Reading a nanobody's interface with an antitoxin VbhA domain

The target is an antitoxin VbhA domain-containing protein from an unclassified Hymenobacter, possibly just one domain of it: MASPEFTPFPPDLPPAERQARLKRQSHVTWGVAIATIAGAAPSPIVLDALQGYIDGEQSLEDLMALYNPSEADTQALAATVRREKFTR

The starting binder is a nanobody of 121 residues: EVQLVESGGGLVQPGGSLRLSCAASGSISSDYVMAWYRQAPGKGRELVAGIRSSGDTDYADSVKGRFTISRDNAKNTLYLQMNSLRPEDTAVYYCAFLPIRSSYRNMPAYWGQGTLVTVSS

The site includes the target's helical stretch from Ser26 to Ala38, its helical residues Pro44, Leu47, Asp48, Arg82 and Arg83, and a loop from Ser3 to Phe6. Residues are numbered sequentially along each chain, not by an antibody scheme, and every mutation is in the binder. All structures and outcomes here are computed, not measured.

1. In CDR3, Leu98 packs against the target's Ala33, Thr36 and Ile37. What does Leu98→Asn do? Predicted binding is much weaker than for the starting design, and no reliable pose emerges. A polar amide is probably a poor match for this largely nonpolar patch.

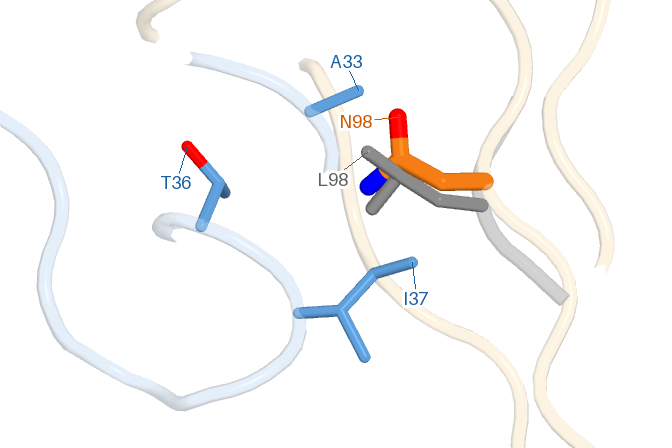
Leu98→Asn beside target Ala33, Thr36 and Ile37, with the old side chain gray, the new one orange and the target's residues blue. Each close-up shows one of several predicted models, with close polar atoms joined by dashes; only those that persist from model to model count as bonds in the text.

2. How about Leu98→Trp, Arg101→Leu and Ser102→Tyr together? Leu98 sits on that same patch, Arg101 has no lasting contact, and Ser102 grazes target Pro4 and Glu5. Predicted binding is greatly reduced, and the binder cannot be placed with confidence. The larger rings may crowd the interface, but no single mutation can be blamed.

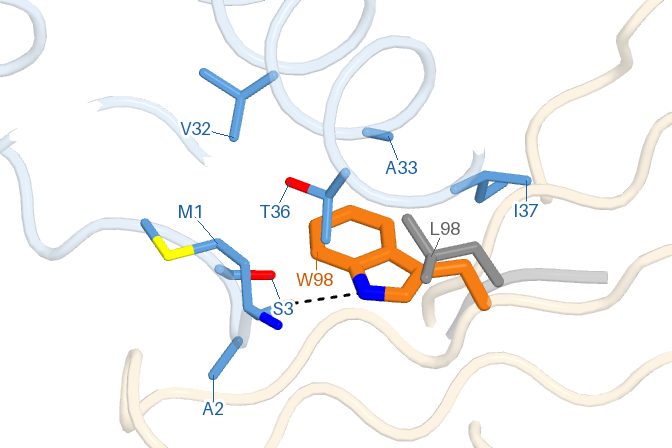
Leu98→Trp with target Val32, Ala33, Thr36 and Ile37.

3. Val33 in CDR1 rests on target Ala33, Gly50 in CDR2 brushes Trp30, and Ser102 skims Pro4 and Glu5. What follows from Val33→Gly, Gly50→Asn and Ser102→Thr? Predicted binding is far weaker, with no dependable pose. Lost packing at 33 or added bulk at 50 or 102 could each contribute.

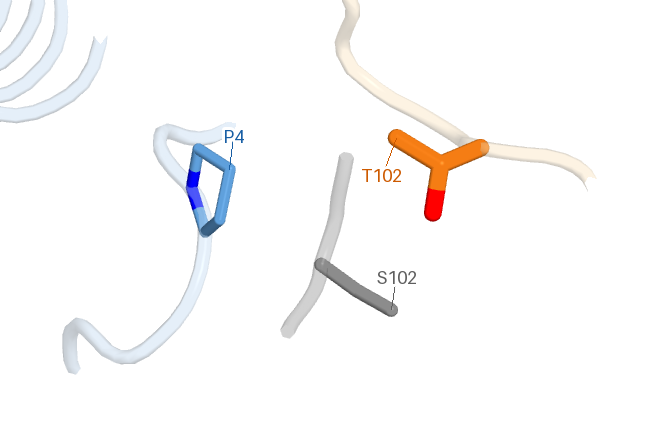
Ser102→Thr near target Pro4, with the variant laid onto the earlier pose.

4. Thr57 in CDR2 makes a backbone hydrogen bond to target Arg83. Does Thr57→Ser matter? Predicted binding is essentially unchanged, so threonine stays. Serine makes the same bond, as expected for a contact that does not use the side chain.

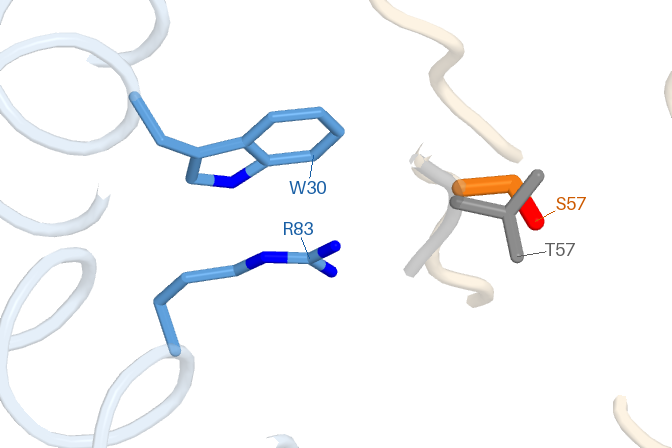
Thr57→Ser with target Trp30 and Arg83.

5. Tyr104 in CDR3 lies against the target's Glu5, Phe6, Val32 and Leu47. What happens with Tyr104→Asn? Predicted binding is reduced, and the pose becomes uncertain. Asparagine probably cannot cover the nonpolar surface that the ring spans.

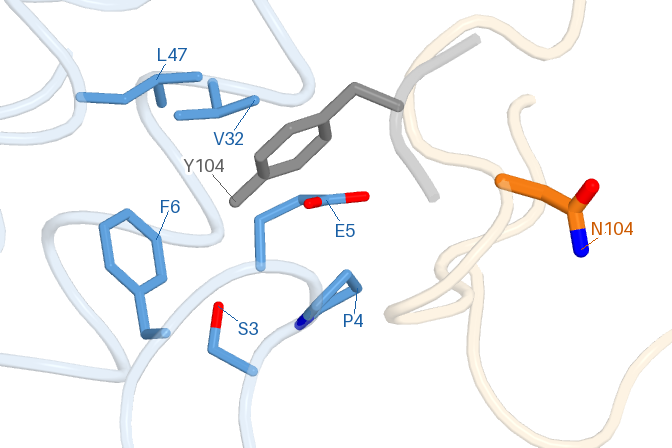
Tyr104→Asn laid onto the earlier pose, among target Glu5, Phe6, Val32 and Leu47.

6. What does Val33→Arg do to the residue that rests on target Ala33? Predicted binding is much weaker, and no convincing arrangement is found. A long, charged side chain likely fits badly where compact valine meets a nonpolar helix face.

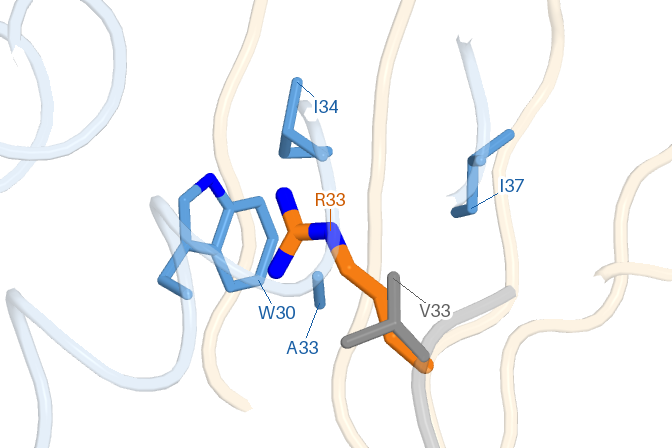
Val33→Arg laid onto the earlier pose, near target Trp30, Ala33, Ile34 and Ile37.

7. In CDR2, Arg52 packs on target Thr29 and Trp30, while Asp58 packs on Trp30 and forms a salt bridge with Arg82. How do Arg52→Trp and Asp58→Glu fare alongside Arg101→Thr, at a position without steady contact? Predicted binding is weaker, and the pose is unreliable. Glutamate keeps the charge but reaches farther, and tryptophan is broader than arginine, so either might upset the fit around target Trp30.

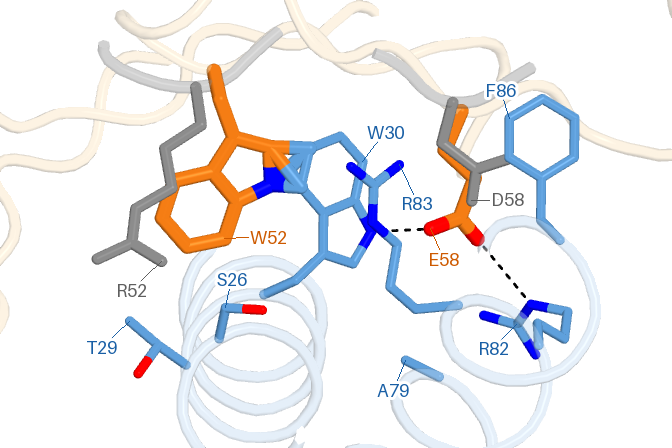
Asp58→Glu and Arg52→Trp with target Thr29, Trp30, Arg82 and Arg83.

8. Ser54, Pro99 and Asn106 have no steady hold on the target. What comes of Ser54→Asp, Pro99→Asp and Asn106→Asp? Predicted binding is about the same, and the starting design remains the best design so far. The binder's Val33 gains packing on target Trp30, but the aspartates make no lasting contacts, which may be why they matter little.

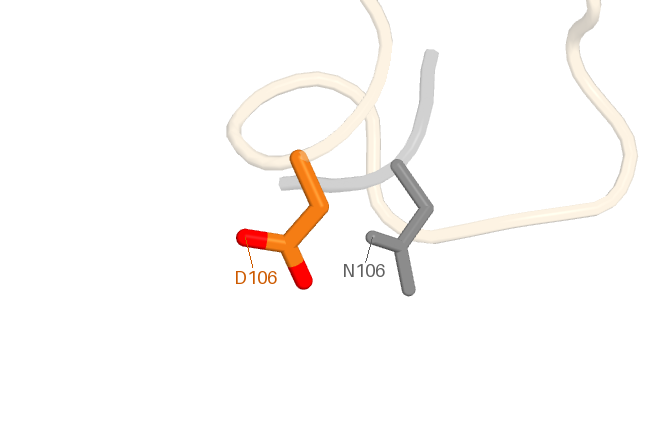
Asn106→Asp, with no target residue close enough to draw.

9. Pro108 in CDR3 also lacks a steady contact. What is the effect of Pro108→Lys? Predicted binding is improved, and this becomes the best design so far. The lysine does not engage the target either, so contacts leave the gain unexplained; removing proline's backbone constraint is one possible cause.

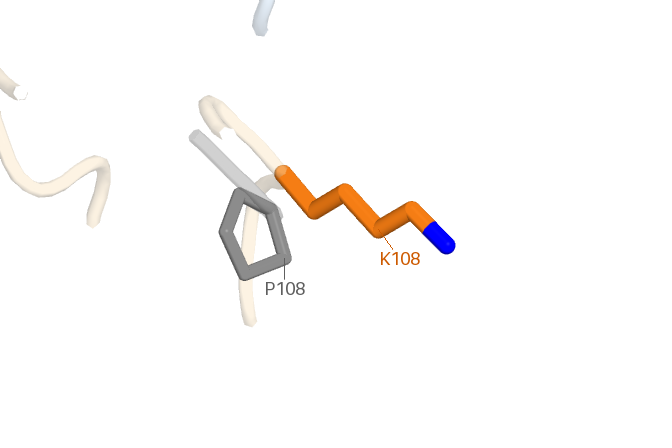
Pro108→Lys, with no target residue within drawing range.

10. With Lys108 in place, neighboring Met107 only grazes target Thr36. What does Met107→Arg bring? Predicted binding is sharply reduced, with no trustworthy pose. So light a contact hardly accounts for the loss, though a charge may be costly beside this mostly nonpolar part of the helix.

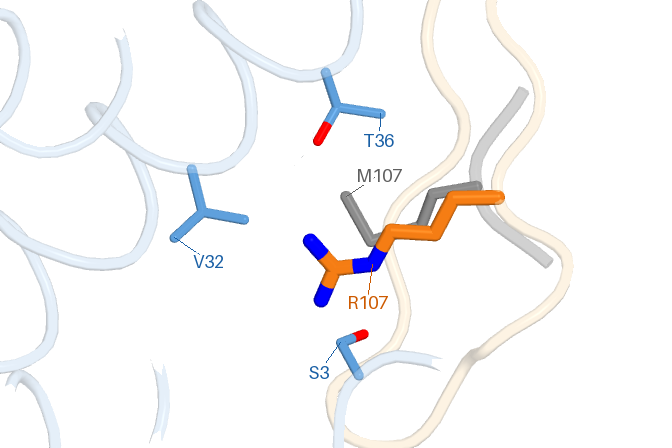
Met107→Arg near target Ser3, Val32 and Thr36.

11. Arg101 still makes no lasting contact. How does Arg101→Ser do on its own? Predicted binding is stronger, and Ser101 joins Lys108 in the best design so far. Serine makes no steady contact either, but the binder's Arg105 now packs on target Leu47, suggesting an indirect effect on how CDR3 settles.

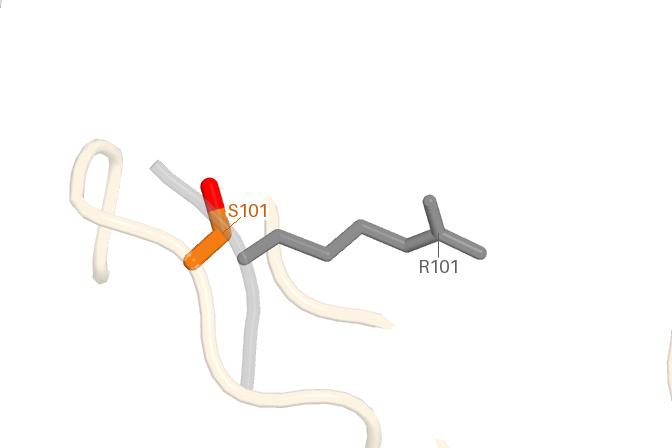
Arg101→Ser, with no target residue near enough to show.

12. Arg52 packs on target Thr29 and Trp30, and Ala109 on Ile37. Tyr104 now meets target Phe6, Val32 and Leu47 and hydrogen-bonds to Thr29. What results from Arg52→Lys, Tyr104→Leu and Ala109→Ile? Predicted binding is far weaker, and the binder finds no well-defined position. Leucine lacks tyrosine's ring and hydroxyl, a plausible cause, but the other two mutations may share responsibility.

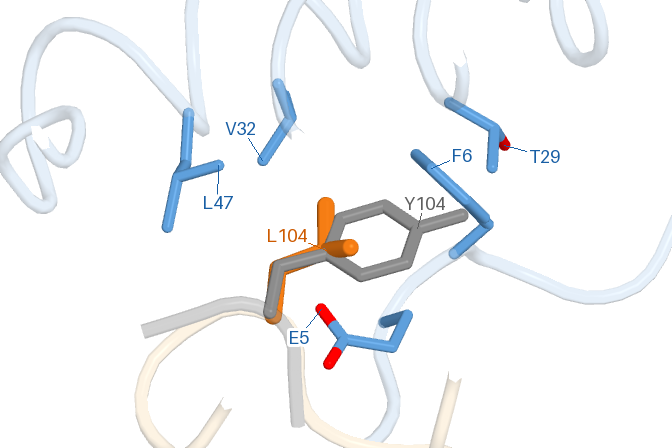
Tyr104→Leu with target Glu5, Phe6, Thr29, Val32 and Leu47.

13. Ser102 now packs on target Glu5, while Ser54 and Pro99 have no steady contacts. What do Ser54→Asp, Pro99→Asp and Ser102→Gly do together? Predicted binding is improved, and all three are carried forward. The aspartates remain free of lasting contacts, and Gly102 just brushes target Pro4. Elsewhere, the binder's Tyr104 gains a backbone hydrogen bond to target Glu5, Arg105 gains a salt bridge to Glu5, and Asp58 gains one to Arg83, while Ile100 leaves Thr29. Glycine may let CDR3 bend into a better fit, though this step alone cannot show that.

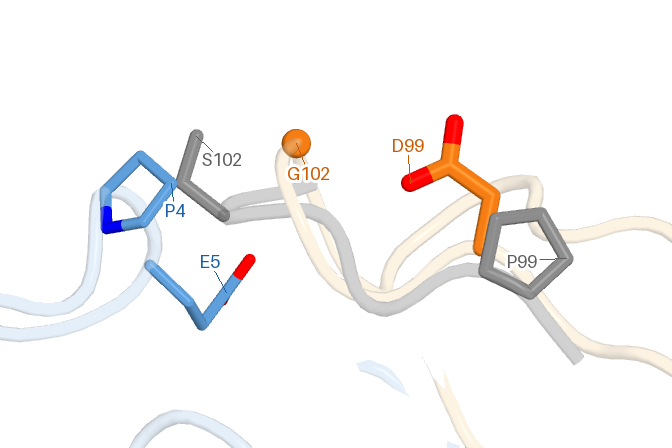
Ser102→Gly and Pro99→Asp, with target Pro4 and Glu5.

14. Tyr104 now packs on target Glu5, Phe6, Thr29, Val32 and Leu47, hydrogen-bonding to Thr29 and, through the backbone, to Glu5. What about Tyr104→Ala? Predicted binding is greatly reduced. Alanine only skims target Pro4, Glu5 and Val32. The binder's Arg105 picks up target Pro44 but loses its salt bridge to Asp48, and Met107 comes off Thr36. The tyrosine seems both to fill this surface and to position its neighbors.

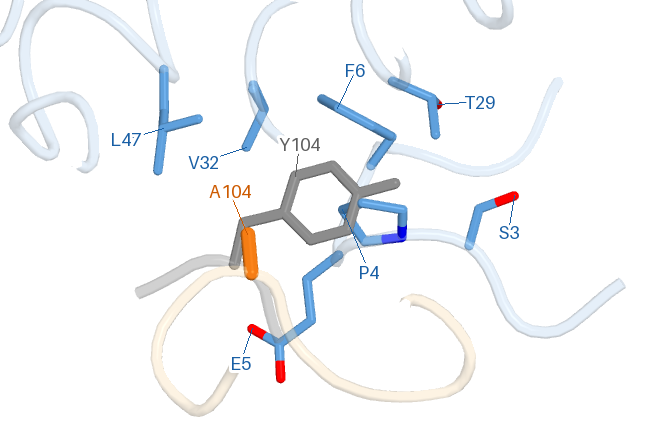
Tyr104→Ala with target Pro4, Glu5, Phe6, Thr29, Val32 and Leu47.

15. Gly102 makes only a glancing contact with target Pro4. What happens when Gly102→Ser restores the original residue? Predicted binding is much weaker, so glycine stays. Serine has no steady contact, and the binder's Arg105 loses its salt bridge to target Glu5. This isolates Gly102 as important in this design, probably because it permits a loop shape that brings Arg105 to Glu5.

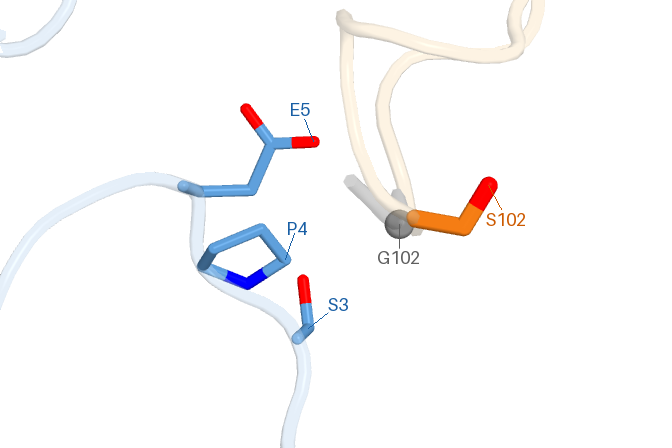
Gly102→Ser near target Ser3, Pro4 and Glu5.

16. Arg52 and Asp58 both pack on target Trp30, Asp58 forms salt bridges with Arg82 and Arg83, and Ser103 hydrogen-bonds to Glu5. How does the design respond to Arg52→Leu, Asp58→Asn and Ser103→Pro? Predicted binding is far weaker. Leu52 and Asn58 still touch target Trp30, and Asn58 packs on Arg83, but the salt bridges are gone, and Pro103 merely grazes Pro4 and Glu5. The binder's Tyr104 also loses its bond to target Thr29, Arg105 its bridge to Asp48, and Met107 its packing on Thr36. Lost charge pairing and a distorted CDR3 are both plausible causes.

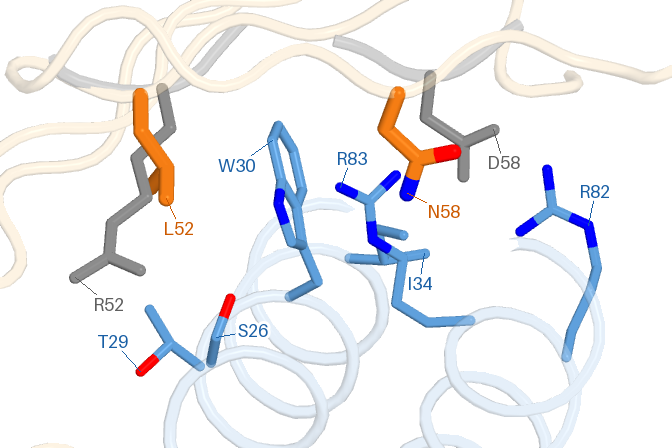
Asp58→Asn and Arg52→Leu with target Trp30, Arg82 and Arg83.

The best design overall comes from step 13 and carries Ser54→Asp, Pro99→Asp, Arg101→Ser, Ser102→Gly and Pro108→Lys. Its predicted binding is much stronger than at the start, although the modelled interface is only moderately confident.

Its sequence is: EVQLVESGGGLVQPGGSLRLSCAASGSISSDYVMAWYRQAPGKGRELVAGIRSDGDTDYADSVKGRFTISRDNAKNTLYLQMNSLRPEDTAVYYCAFLDISGSYRNMKAYWGQGTLVTVSS

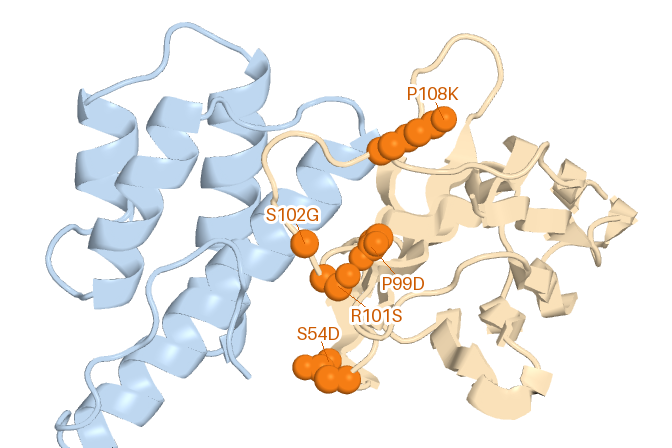
The final complex, with the target pale blue, the binder pale orange and side chains that differ from the start as orange spheres.

What does this target want from a binder? The predictions favor nonpolar side chains along its helix: Val33 against target Ala33, Leu98 against Ala33, Thr36 and Ile37, and Met107 against Thr36. They favor tyrosine at 104, spanning target Phe6, Val32 and Leu47 and bonding to Thr29. Around that core, the favored design pairs Arg105 with target Glu5 and Asp48, Ser103 with Glu5, and Asp56 and Asp58 with the basic patch of Arg82 and Arg83, while Arg52 lies on Trp30. These surrounding residues were never mutated alone, so their individual worth is less certain.

The predictions also favor Gly102, Ser101 and Lys108, which have little or no target contact and may act by shaping CDR3. They argue against arginine at 33 or 107, asparagine at 98, smaller side chains at 104, and a return to serine at 102.